A nanobody against a 4-fold beta flower domain protein

An aspartate on a short helix, with an isoleucine and a threonine nearby, marked our site on the target, a 4-fold beta flower domain-containing protein from Bacteroidota. The structures and binding effects that follow, however plausible, were computed and not measured.

The target sequence: METTFYNKTGKPQIYLSTDYDNSFYTWEGHAVAYLHEDKIYGWRGKHIGWYCEGIIYDLKGYRVGSIKEKCPYSVYSEYSKYSKYSRYSRYSRYSPYLKPSFSTAYSNVDLIDFITQDKI

The starting nanobody: QVQLVESGGGLVRTGGSLRLSCAASGSTFSRLLFKWYRQAPGLQREWIATIFSSGTTNYASSVEGRFTGSRENEETVYLYLNNLEPEDTAVYYCEVLDIGTFEDYWGQGTQVTVSS

The two are predicted to dock like this:
Amino acid sequence: METTFYNKTGKPQIYLSTDYDNSFYTWEGHAVAYLHEDKIYGWRGKHIGWYCEGIIYDLKGYRVGSIKEKCPYSVYSEYSKYSKYSRYSRYSRYSPYLKPSFSTAYSNVDLIDFITQDKI
Amino acid sequence: QVQLVESGGGLVRTGGSLRLSCAASGSTFSRLLFKWYRQAPGLQREWIATIFSSGTTNYASSVEGRFTGSRENEETVYLYLNNLEPEDTAVYYCEVLDIGTFEDYWGQGTQVTVSS
């Protein structure tokens, strides 16, 4: 199953592939991060954020993106996804940060920038 | 041809300050994410800061409060190194990710040496 995530203005930017590898992909097909429990890790093993009830949070607890139902604006139509690229092997995970209080406010960092920050 | 130029390293006493810069040129870039790393002799390369297109900067805990990243423009960032300690001695590297092309670039590094 592929679940689309939208940035704070309703643009579809990434998707989560839960049936395949629990990884976040760009629309261009690059695996850039993955979900382990409630934590989002980059491909180089950095803990970059949290996932809770359809919402992606940064390490300080600000929102970065969400599923359609949680987006504060009407979402744009999705366009066709590109074929997935071959994945690199993931690096070993670093220790996670402490969980913050989650805010309703959005980060000024766009979802695509956030999710790609630790790509290989 | 894409070029990534780091500068600003040097020799400084404990407690001193330096400003590193990283500039990308040689292509039309769409959206750049800058990262700073350092590597001391015999150690693994360490991530120290990420400077997003928005100017927001995240830091490794080892440097938070002492180092400050800033964005001059789309192609140039600075890293201000304050209250330097001998443990900060390393070659400092800049990495640039072009979000639009998904291409990475690395600089050759700039040496920072902190004397007691």

Residues were numbered sequentially along each chain, not by an antibody scheme. That aspartate was Asp113, on a helix running from Ile112 to Gln117, and nearby target loops supplied Arg44, Val109 and Lys119. The baseline was always the best design so far.

Mutant 1. We began with L32Y in CDR1 and N58D in CDR2. Leu32 had no steady contact, and Asn58 only grazed the target's Gln117. Bearing these replacements, the binder was predicted to bind far less strongly. No reliable pose emerged, so neither could be singled out.

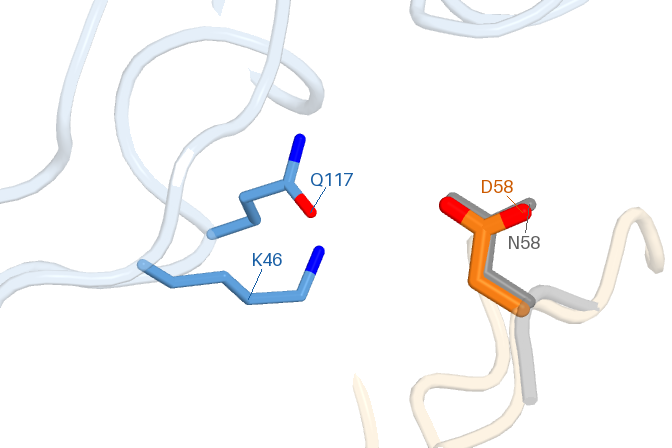
N58D near target Lys46 and Gln117, with the old side chain gray, the new one orange and target residues blue. Dashes in these pictures mark polar contacts in a single prediction; the discussion ignores those that don't recur across predictions.

Mutant 2. Consider F52Y in CDR2, where the phenylalanine lay against the target's Val109, Asp113 and Gln117. It worsened predicted binding greatly, leaving no dependable pose. Perhaps the ring sat too snugly to accept a hydroxyl.

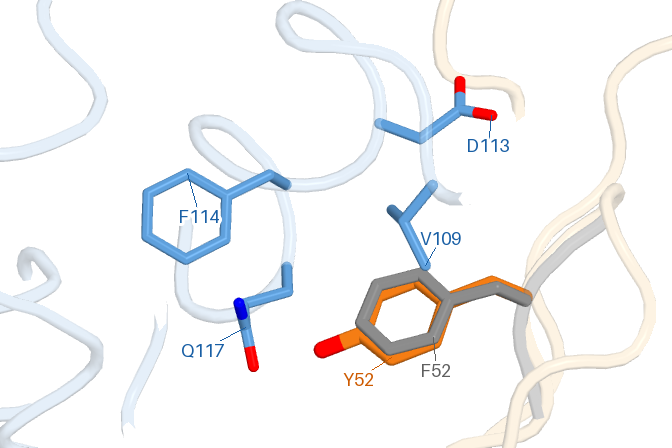
F52Y laid onto the baseline pose, with target Val109, Asp113, Phe114 and Gln117.

Mutant 3. Next came N58D with F102L in CDR3. Asn58 skimmed the target's Gln117, while Phe102 touched His30, Val32, Thr116 and Lys119. Through this pair, predicted affinity rose, and the mutant became the baseline. Asp58 brushed Lys60 and Gln117. Leu102 met Thr26, His30, Thr116 and Lys119, and its backbone hydrogen-bonded to Lys119. The smaller side chain may have let the loop settle closer, though either replacement could have contributed. In hindsight, L32Y was the likelier problem in mutant 1.

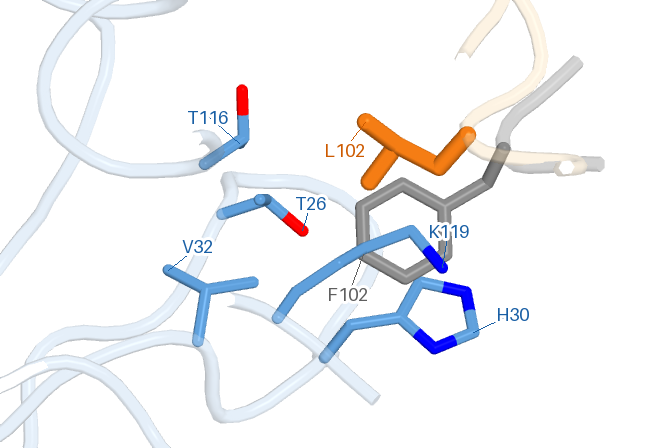
F102L with target Thr26, His30, Val32, Thr116 and Lys119.

Mutant 4. F52D and L102E put acids in place of Phe52, on the target's Val109, Asp113 and Gln117, and Leu102, on Thr26, His30, Thr116 and Lys119. Of the two designs, the baseline was by far the better predicted binder. The mutant found no convincing pose. Burying charges is costly, and Asp52 might also have repelled Asp113.

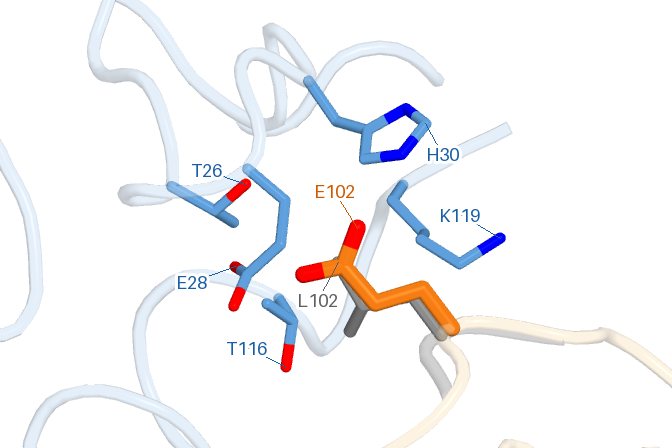
L102E laid onto the baseline pose, with target Thr26, Glu28, His30, Thr116 and Lys119.

Mutant 5. S54H and D58A both fell in CDR2, where Ser54 rested on the target's Asn108 and Asp58 lightly touched Lys60 and Gln117. The change hurt predicted binding badly, and no pose could be trusted. Added bulk at 54 or the missing charge at 58 might have been responsible.

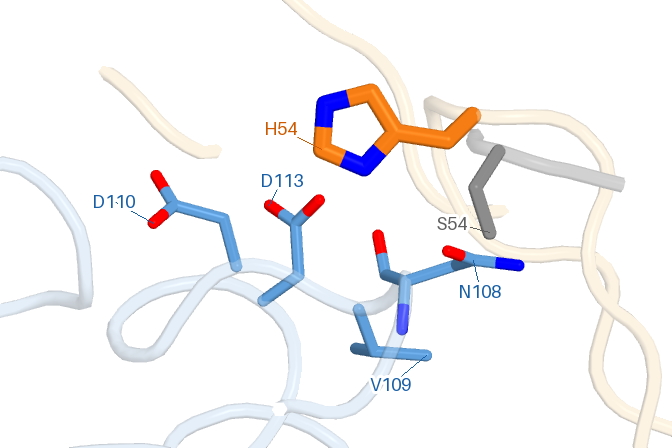
S54H with target Asn108, Val109, Asp110 and Asp113.

Mutant 6. K35R was paired with S54Q. Lys35, in CDR1, hydrogen-bonded to the backbone of the target's Gln117 despite the like charge of Arg44 nearby, and Ser54 touched Asn108. The mutant showed much poorer predicted binding and no settled pose. Both side chains had grown, so either may have caused crowding.

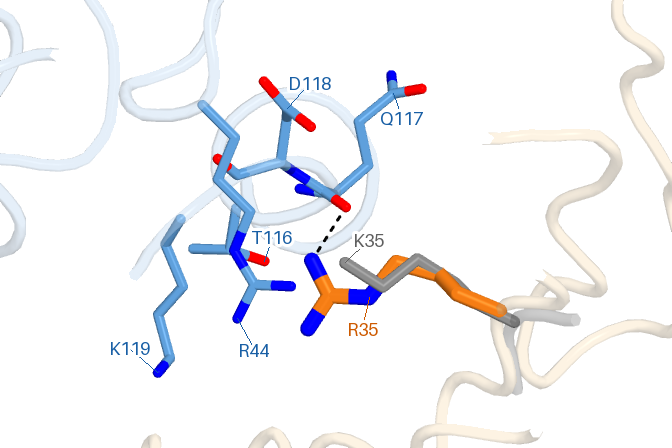
K35R with target Arg44, Thr116, Gln117, Asp118 and Lys119.

Mutant 7. L33M altered a CDR1 leucine that leaned on the target's Gln117. Bearing this replacement, the binder was expected to bind more strongly, and it became the baseline. Met33 kept Gln117 and also reached Asp113, presumably because its longer, unbranched chain could follow the helix surface.

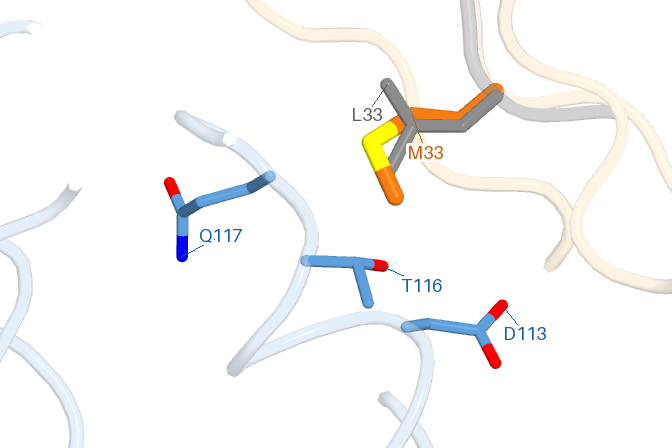
L33M with target Asp113, Thr116 and Gln117.

Mutant 8. Take L102I, where the leucine now touched the target's Thr26, Thr116 and Lys119, with its backbone hydrogen bond to the last. This worsened modelled binding. Ile102 touched only Lys119 and lost the hydrogen bond, suggesting that branching next to the backbone fitted less well.

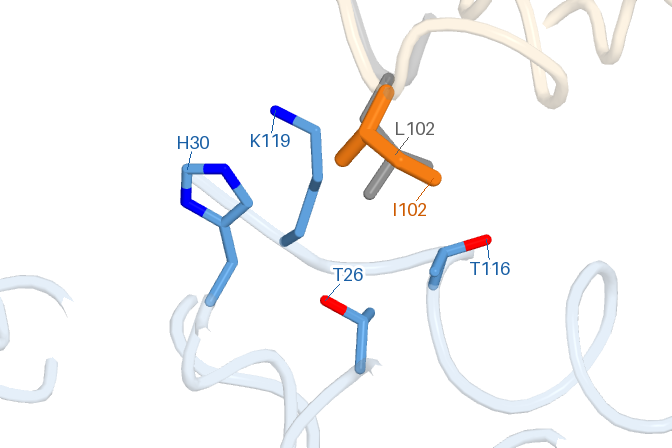
L102I with target Thr26, His30, Thr116 and Lys119.

Mutant 9. In CDR3, Ile99 lay against the target's Ile112 and Asp113, and it was through I99R that we modified it. Predicted affinity fell steeply. Arg99 formed a salt bridge with Asp113 but left Ile112. The binder's Arg31 lost its own bridge to Asp113, and Leu97 and Leu102 came off Thr116. The new ion pair apparently displaced an existing one while sacrificing nonpolar packing.

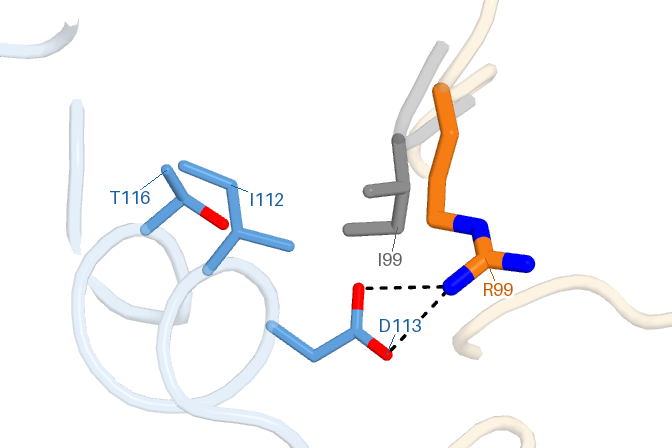
I99R with target Ile112, Asp113 and Thr116.

Mutant 10. T56Y and E95D replaced a CDR2 threonine on the target's Val109 and a CDR3 glutamate paired with Arg44. Between baseline and mutant, the predictions heavily favored the baseline. Yet both contacts survived, and the binder's Asp58 bridged to Lys46 while Trp106 met Arg44. Ser54 did leave Asn108, but the contacts hardly explained so large a drop.

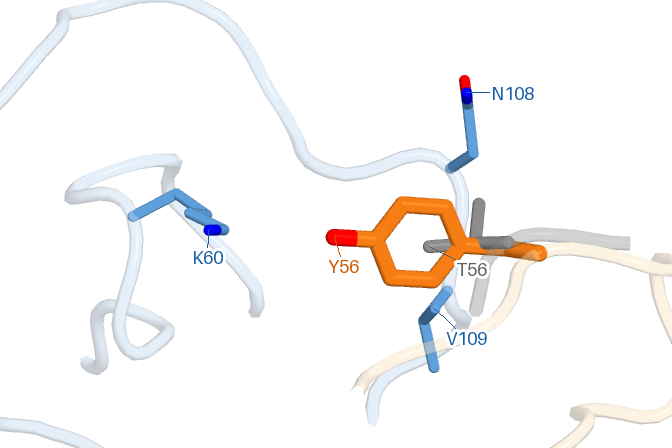
T56Y with target Lys60, Asn108 and Val109.

Mutant 11. S53E replaced a CDR2 serine that hydrogen-bonded to the target's Asp113. The change severely hurt computed binding, with no credible pose. It probably exchanged a hydrogen-bond donor for a repelling negative charge.

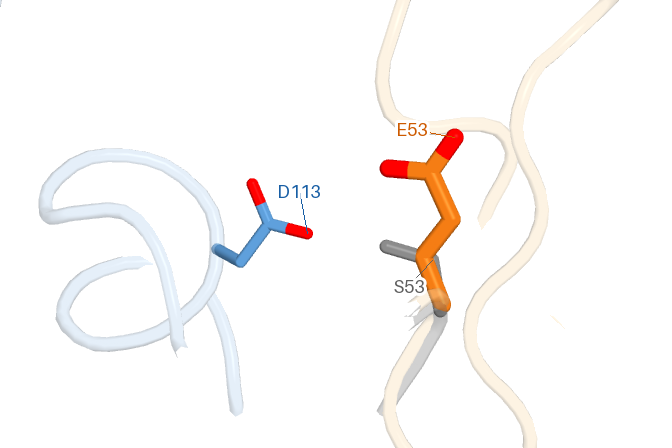
S53E laid onto the baseline pose, with target Asp113.

Mutant 12. F52L returned to the ring lying on the target's Val109, Asp113 and Gln117. The mutant showed far poorer predicted binding and could not be placed with confidence. Taken with tyrosine, this suggested that the position needed a flat, wholly nonpolar ring.

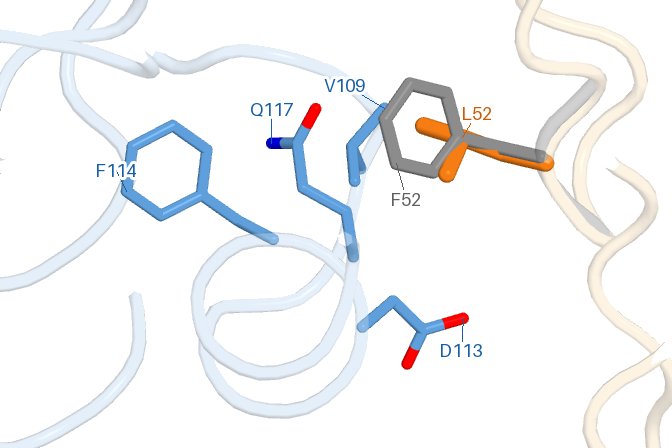
F52L laid onto the baseline pose, with target Val109, Asp113, Phe114 and Gln117.

Mutant 13. M33R came with T56Y, Met33 having covered the target's Asp113 and Gln117, and Thr56 its Val109. Bearing both, the binder was predicted to bind much more weakly. The pose shifted, with Arg33 scarcely reaching Asp113 and Tyr56 touching Asn108 and Val109. The binder's Arg31 traded Asp113 for Glu28, and Lys35 lost its bond to Gln117. Another positive charge may have disturbed this arrangement, although Tyr56 was also suspect.

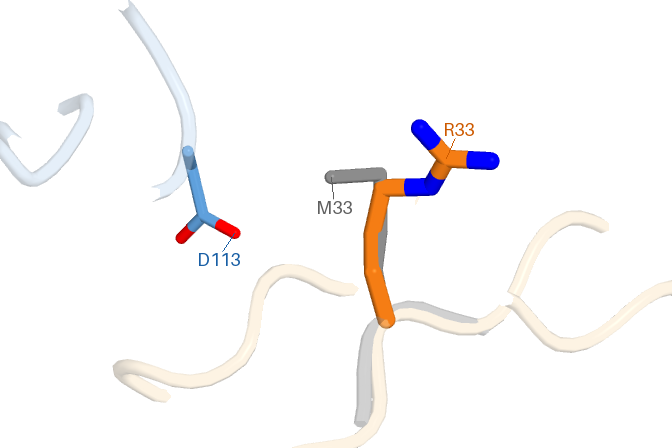
M33R with target Asp113, the old binder laid onto the new pose.

Mutant 14. Now consider S54Y, at the serine resting on the target's Asn108. It sharply worsened predicted binding. Tyr54 made only a glancing contact with Asn108. Together with the histidine and glutamine mutants, this pointed to little room for a larger side chain.

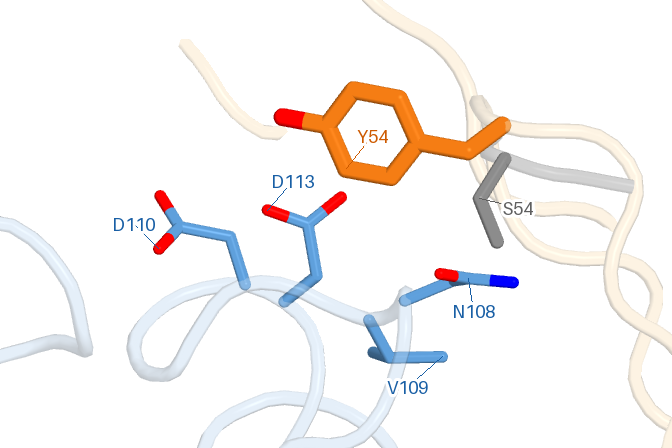
S54Y with target Asn108, Val109, Asp110 and Asp113.

Mutant 15. Through I99L, the isoleucine on the target's Ile112 and Asp113 became its isomer. Computed affinity fell. Leu99 kept Asp113 but lost Ile112, and the binder's Leu102 left Thr116. Arginine had caused those losses too, so isoleucine's shape probably helped seat CDR3.

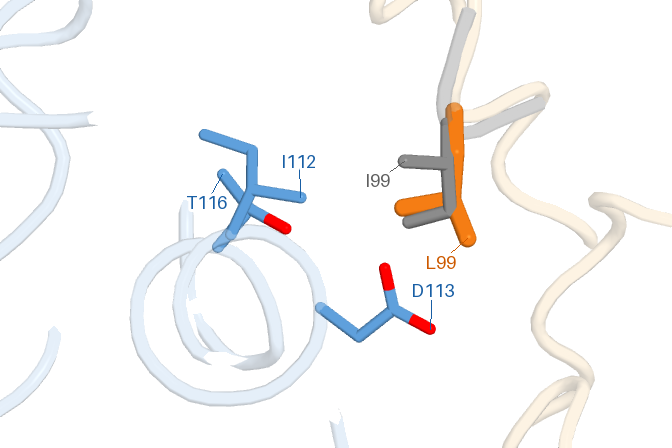
I99L with target Ile112, Asp113 and Thr116.

Mutant 16. E95L replaced the glutamate bridged to the target's Arg44. Of the two designs, the baseline was predicted to bind far better. Leu95 touched Ile120 and the binder's Arg31 gained a bridge to Asp110, but Arg44 lost both its pairing with position 95 and its hydrogen bond from Tyr37. New nonpolar contact seemingly could not repay that polar network.

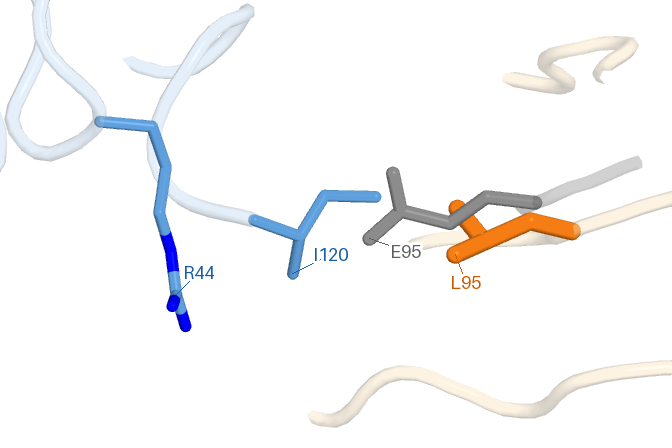
E95L with target Arg44 and Ile120.

The best design was therefore mutant 7, carrying L33M, N58D and F102L. It had a confidently modelled interface and was predicted to bind far better than the start.

The final sequence: QVQLVESGGGLVRTGGSLRLSCAASGSTFSRLMFKWYRQAPGLQREWIATIFSSGTTDYASSVEGRFTGSRENEETVYLYLNNLEPEDTAVYYCEVLDIGTLEDYWGQGTQVTVSS

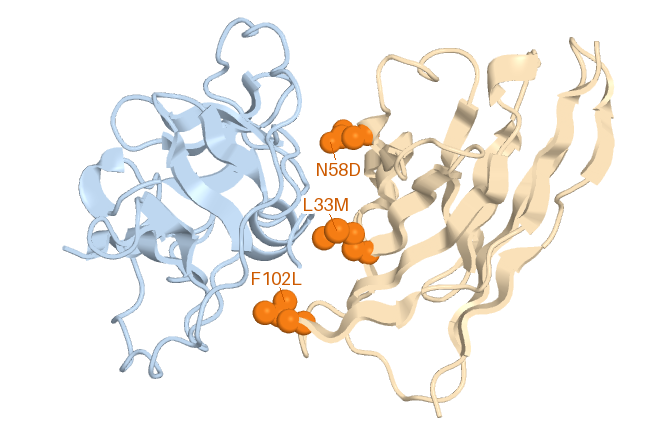
The final complex, target pale blue and binder pale orange, with side chains that differ from the start as orange spheres.

So what did this target want? Along its helix, the predictions favored closely fitted nonpolar side chains on the binder: methionine at 33, phenylalanine at 52, isoleucine at 99 and leucine at 102, with Leu97 alongside. They also favored keeping the polar partners. The binder's Arg31 and Ser53 held Asp113, while Lys35 bonded to the Gln117 backbone. Glu95, Asp104 and Tyr37 gathered around the target's Arg44, and Asp58 paired with its Lys60 in the final model.

The predictions argued against bulk at binder position 54, and less clearly at 56, against acids facing Asp113, against charges in place of nonpolar contacts, and against removing the acid at 95. Even swapping leucine and isoleucine lowered predicted binding at 99 and 102, so shape appeared to matter as much as chemistry.